Scientist: The surface this nanobody covers is rich in arginine, formed by loops and a neighboring strand of a bacterial archease domain-containing protein.

The target is: MKPRGYRLLPHTADIRLEVRGQDLAGLFATSVTSLFSLLTDRRRVRAAETRTLEVSGRDLEDRLFLLLREALLLFTVDRFLVRSARGKMNRSGVRVEVRGEAFDASRHHAFREIKAVTAHGMVVERIPGGFAARYVIDV

The starting nanobody is: EVKLVESGGGLVQPGGSLRLSCAASGSTISDFLMGWYRQTPGKQRDLVADIDDGGGTKYGDSVKGRFTISRDNTKNTVYLQMNSLKPEDTAVYYCYGIDDDVRDYWGQGTQVTVSS

Structure prediction before any mutation:
């Protein structure tokens, strides 16, 4: 497993994945870009516009869930595709700046529909060399 | 580290043809999305063409039907065949590559000038 990135885990119907980062800010940023890698080929998404996602939560799992839900809304509501992300942890929560562009059917192809991020069973844990998160994406 | 080196640029008359090459070193590019951007002074770089690892291509509107991108993974090289060149095609042409971690790699650029 790369020290940073994601991989798909076995699951019967939905997508279960593990995401890793060297610090929490990197973990959260990678969780966002991993979501968009499930949606499209991010290599074809230009870093033309910046958006900011900011959430507060009671613990790391709550913050990650809320962040991913906000990230999914960028696509489902705003039709915005994320190419890259940079995170910053703070006392009240997490802030992730994303760069990307609006969906354009002449240049982009959506691989699948993502219906929701599942909060039940979401885990964020310290591991050697950083942090890992595991969760399920409902497709 | 991946390095991209362009060649094949130069001066050509309107209606002429050029073939650009981009040789990569430091890693194989077989899994990369590879492409060409061009830039005129004072403007943003514009997509000319790209080609993914499965052979899928995209072209900028102004070059469709005139330019063809291809790749030869055994030579670690990407090509841009430019036909029916117009003065508007005058620009610095940059090779670029994107790996599966979505990291960008850029060449230094090669000048193409279309002028009588």

How do the two meet?

Colleague: The structures and every shift in binding come from computation, with nothing measured. Numbering runs sequentially along each chain. Binder D50 and D52 form salt bridges with target R44, D53 with target R43, D101 with target K2, and D104 with target R83. Binder L33, I98 and V102 lie against the arginines.

Scientist: The first candidate is L33→Y/K58→T/I98→Q. L33 in CDR1 rests against target R43 and R44, K58 in CDR2 against R44, and I98 in CDR3 against R43. What happens?

Colleague: The combination is predicted to weaken binding, so the starting design stays. No reliable binding arrangement emerges. Replacing aliphatic side chains beside R43 may spoil the fit, but the effects cannot be separated.

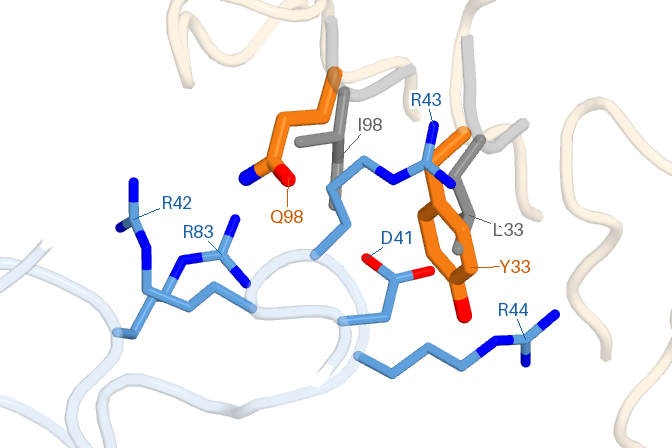
Binder changes L33→Y/I98→Q near target R42, R43, R44 and R83, with old side chains gray, new ones orange and target residues blue. Only one of the repeated predictions is pictured each time, with dashes for its possible hydrogen bonds; the description keeps to bonds found in a majority of the models.

Scientist: What about D53→Y, replacing the CDR2 aspartate that pairs with target R43?

Colleague: It comes out behind in the prediction, and the binder's placement is uncertain. Tyrosine can stack on arginine, but it lacks the negative charge that probably matters here.

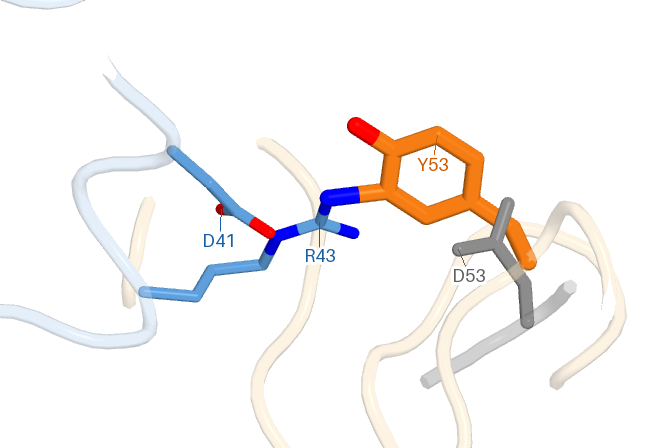
Binder change D53→Y beside target D41 and R43.

Scientist: And D53→G, at the same partner of target R43?

Colleague: That is expected to reduce affinity too, again without a clear docking position. With both a large and a minimal replacement falling behind, the lost salt bridge is a likelier cause than size. D53 stays.

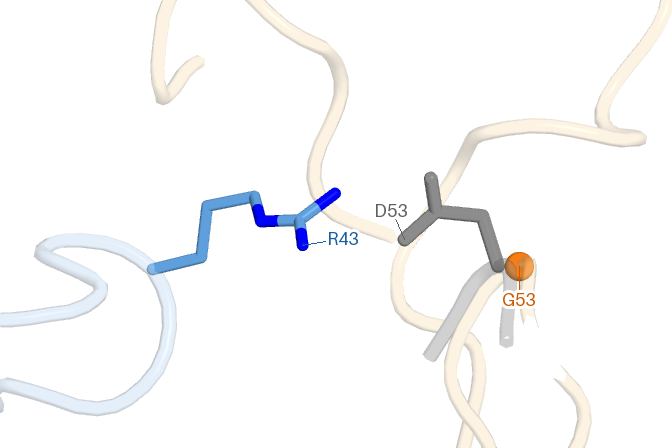
Binder change D53→G beside target R43.

Scientist: Next is D100→S in CDR3, where the aspartate only grazes target K2.

Colleague: Predicted binding is essentially unchanged, and the change is not kept. Serine makes no lasting target contact, which suggests that this aspartate contributes little in the starting design.

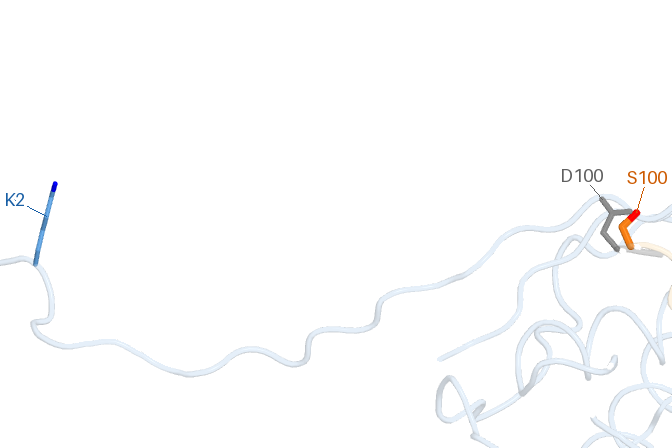
Binder change D100→S near target K2.

Scientist: How does F32→L fare? That CDR1 phenylalanine just brushes target R43.

Colleague: It is predicted to strengthen binding and becomes the running best. Leucine also just brushes R43, while binder V102 loses its packing against that arginine. The contacts do not explain the gain.

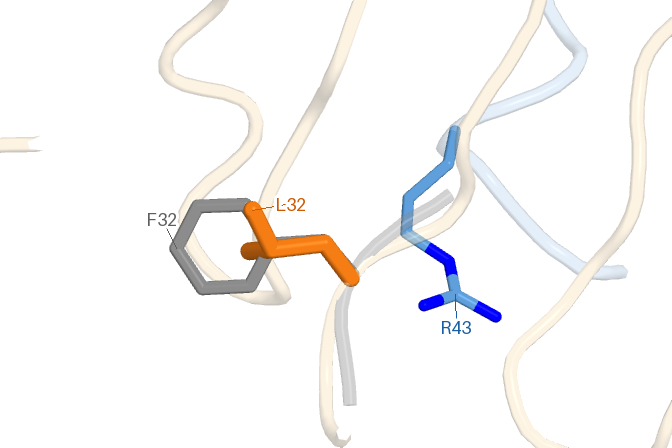
Binder change F32→L near target R43.

Scientist: On that background, consider L33→V/Y96→K/V102→L. L33 lies against target R43 and R44. In CDR3, Y96 skims target R43 and R83, and V102 meets target R42 and R83.

Colleague: The calculation strongly disfavors it and gives no dependable structure for the complex. A new lysine near arginines could be repelled, and resizing the aliphatic residues could disturb packing, though no single change can be blamed.

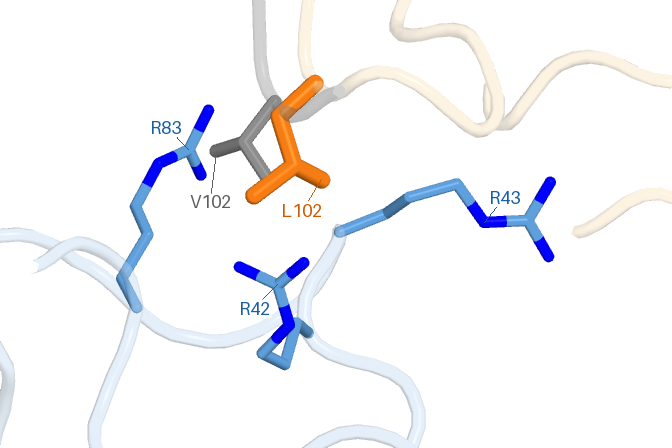
Binder change V102→L among target R42, R43 and R83.

Scientist: What does K58→R do? The lysine rests against target R44.

Colleague: It is predicted to stabilize the complex, and joins L32 in the running best. Binder R58 lies against target R44 and R107 and hydrogen-bonds to their backbones. Its broad guanidinium group offers more hydrogen-bond donors than lysine does, which plausibly outweighs having a positive charge close to R44.

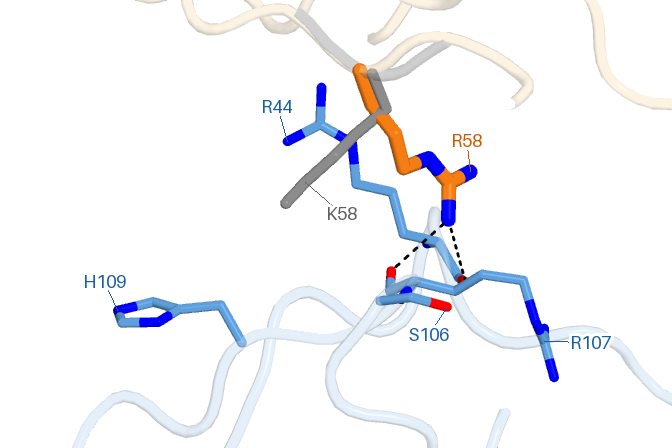
Binder change K58→R with target R44, S106, R107 and H109.

Scientist: Then I98→V, shortening a side chain that sits against target R43?

Colleague: It comes out about level in the prediction, so the running best keeps isoleucine. Valine still reaches R43, and binder V102 regains its contact there. Either branched side chain seems to serve.

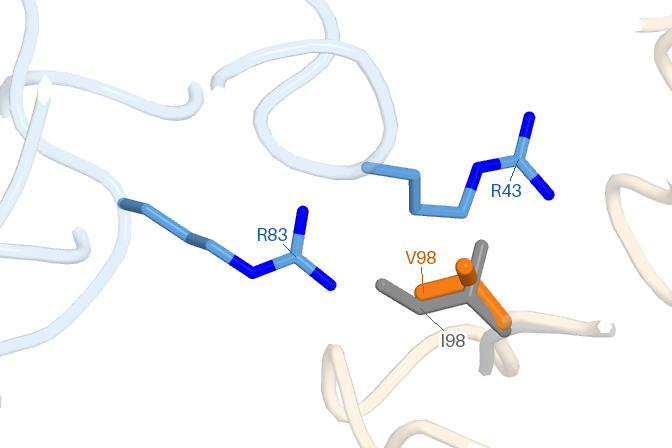
Binder change I98→V near target R43 and R83.

Scientist: Take D53→E/I98→F/D104→I. D53 pairs with target R43, I98 leans on it, and D104 in CDR3 forms a salt bridge with target R83.

Colleague: This is expected to reduce affinity sharply and is dropped. The new contacts cannot be read with confidence. Isoleucine cannot replace the charge pairing with R83, and the longer glutamate and bulkier phenylalanine may fit poorly around R43.

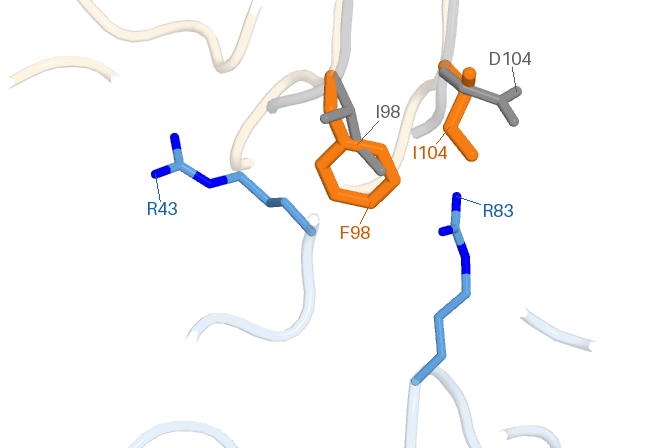
Binder changes I98→F/D104→I near target R43 and R83.

Scientist: And L33→I/I51→L/Y96→I? L33 contacts target R43 and R44, I51 in CDR2 grazes R44, and Y96 now has no consistent target contact.

Colleague: It falls far behind in the prediction, with no settled arrangement on the target. Even swaps between leucine and isoleucine move a branch point, so they might upset the interface or the nanobody's own packing. The change at 96 could also contribute.

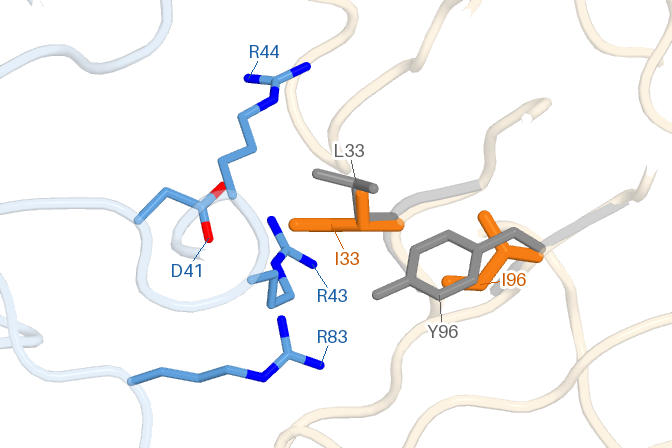
Binder changes L33→I/Y96→I near target D41, R43, R44 and R83.

Scientist: What of L33→Y/T57→D/V102→Y? L33 sits against target R43 and R44, T57 in CDR2 lightly touches R44, and V102 lies against target R42 and R83.

Colleague: The set is predicted to destabilize the complex greatly, and the running best stands. The geometry is uncertain, but tyrosine rings may crowd places that suit smaller side chains. Adding an acid near this positive surface does not rescue the combination.

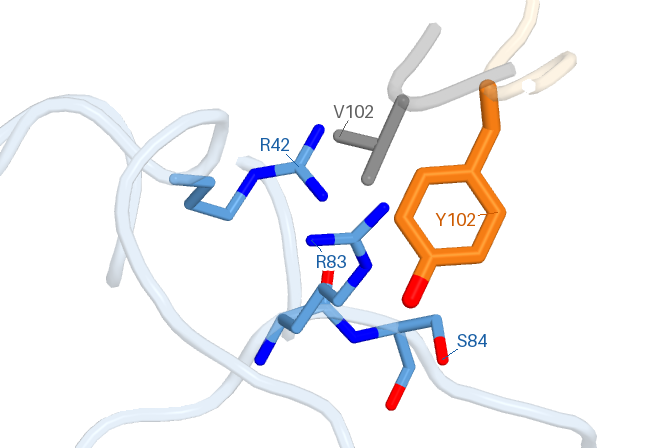
Binder change V102→Y beside target R42, R83 and S84.

Scientist: Now D52→P/I98→Y/D100→N. D52 in CDR2 pairs with target R44, though it sits near the like charge of target D41. I98 contacts target R43, and in the running best D100 forms a salt bridge with R43.

Colleague: Binding is predicted to weaken severely, and no trustworthy placement is found. The candidate removes acids that pair with arginines, while proline may distort CDR2 and tyrosine may crowd R43. Any of these could be responsible.

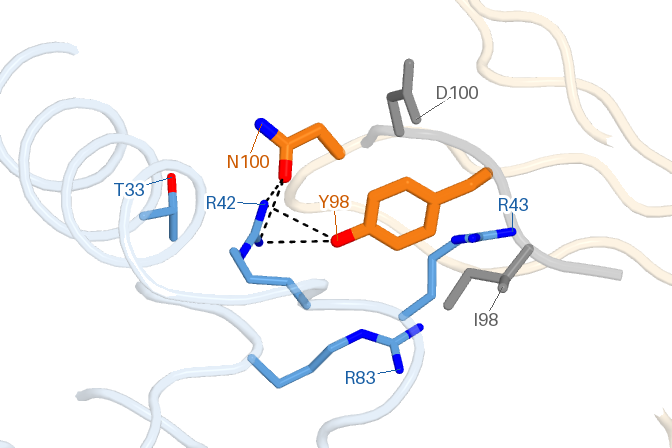
Binder changes I98→Y/D100→N near target T33, R42, R43 and R83.

Scientist: How about G56→S/Y96→L/I98→V? G56 in CDR2 hydrogen-bonds through its backbone to target R44, Y96 has no steady partner on the target, and I98 rests on target R43.

Colleague: This candidate is favored by the calculation and becomes the running best. S56 keeps the backbone bond, L96 makes no lasting target contact, and V98 still meets R43. Binder V102 regains packing against R43, while binder D100 loses its salt bridge to it. Since I98→V alone is about neutral, the gain probably involves the other changes or the combination, but the contacts do not settle which.

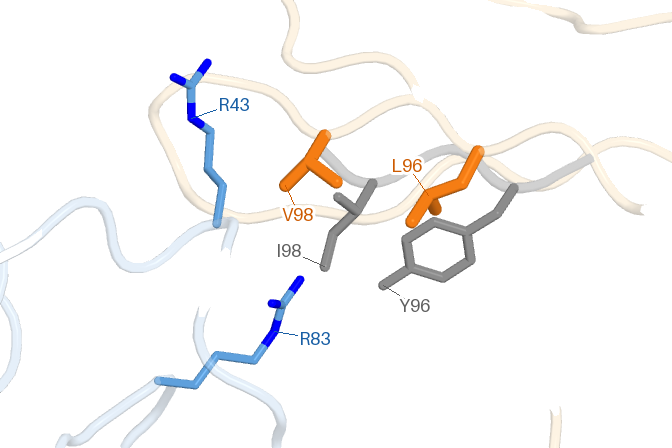
Binder changes Y96→L/I98→V near target R43 and R83.

Scientist: From there, what does L32→W do? The leucine makes only glancing contact with target R43.

Colleague: It is disfavored by the calculation, so leucine stays. Tryptophan's contact with R43 is just as marginal, leaving the loss unexplained. Leucine comes out ahead of both phenylalanine and tryptophan, so a smaller, nonaromatic side chain may suit CDR1 here.

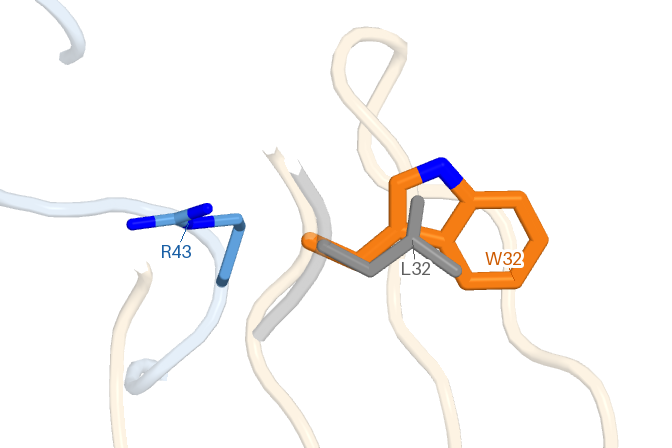
Binder change L32→W near target R43.

Scientist: Consider L33→R/D50→Q/D104→Y. L33 lies against target R43 and R44, D50 in CDR2 both packs and pairs with R44, and D104 pairs with target R83.

Colleague: Affinity is expected to drop steeply, and the binder has no well-defined position. Putting a positive charge among arginines while removing their acidic partners probably undermines the charge match. None of it is kept.

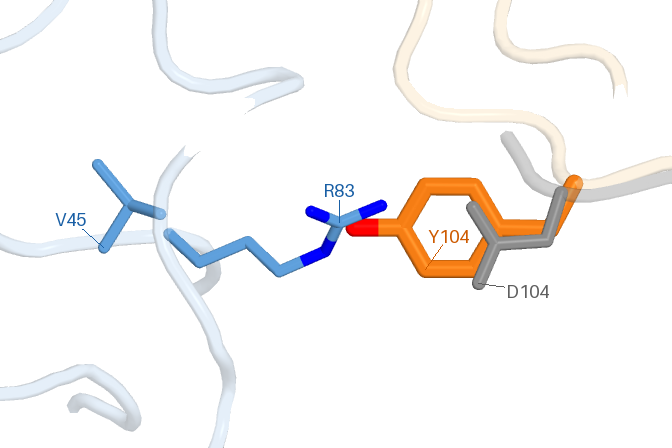
Binder change D104→Y near target V45 and R83.

Scientist: And D50→I alone, replacing the aspartate that lies against target R44 and forms a salt bridge with it?

Colleague: That is predicted to destabilize the complex greatly, with no convincing bound arrangement. Isoleucine offers packing but no charge, and its branched shape may fit poorly. As a lone change, it suggests that the pairing with R44 is particularly important.

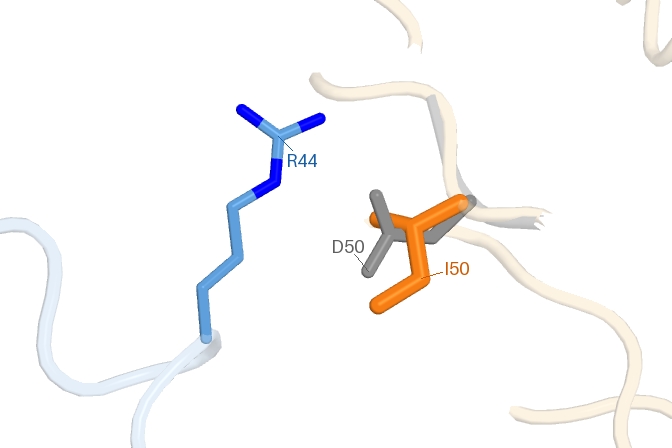
Binder change D50→I beside target R44.

Scientist: Which design is best overall?

Colleague: The one carrying F32→L/G56→S/K58→R/Y96→L/I98→V. It comes out far ahead of the start in the prediction, although confidence in its modelled interface is only moderate.

Its sequence is: EVKLVESGGGLVQPGGSLRLSCAASGSTISDLLMGWYRQTPGKQRDLVADIDDGGSTRYGDSVKGRFTISRDNTKNTVYLQMNSLKPEDTAVYYCLGVDDDVRDYWGQGTQVTVSS

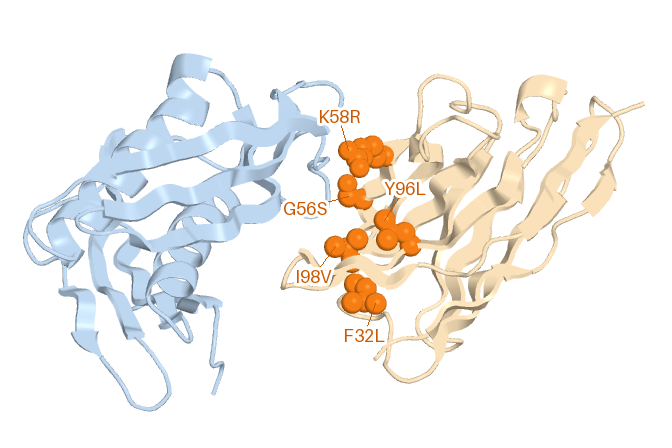
The whole final complex, with the target pale blue, the binder pale orange and side chains that differ from the start shown as orange spheres.

Scientist: So what does this target want from a binder?

Colleague: The predictions favor acids facing its positive side chains: binder D50 and D52 at target R44, D53 at target R43, and D104 at target R83. Single changes support D50 and D53, whereas the evidence for D52 and D104 comes from combinations. Binder D101 pairs with target K2 but is never varied.

Around those charges, the predictions favor modest aliphatic side chains against the arginines: binder L33, V102, and valine or isoleucine at 98. Positions 33 and 102 change only in groups, so their individual needs are less certain. Leucine is preferred at 32, on the edge of the interface. The backbone at 56 bonds to target R44, and arginine at 58 shows that a positive residue can be favored where it reaches the target's backbone.

The calculations argue against removing the acids at 50 and 53 or placing a large ring at 32. More tentatively, they disfavor aromatic bulk at 33, 98 or 102, and new positive charge at 33 or 96.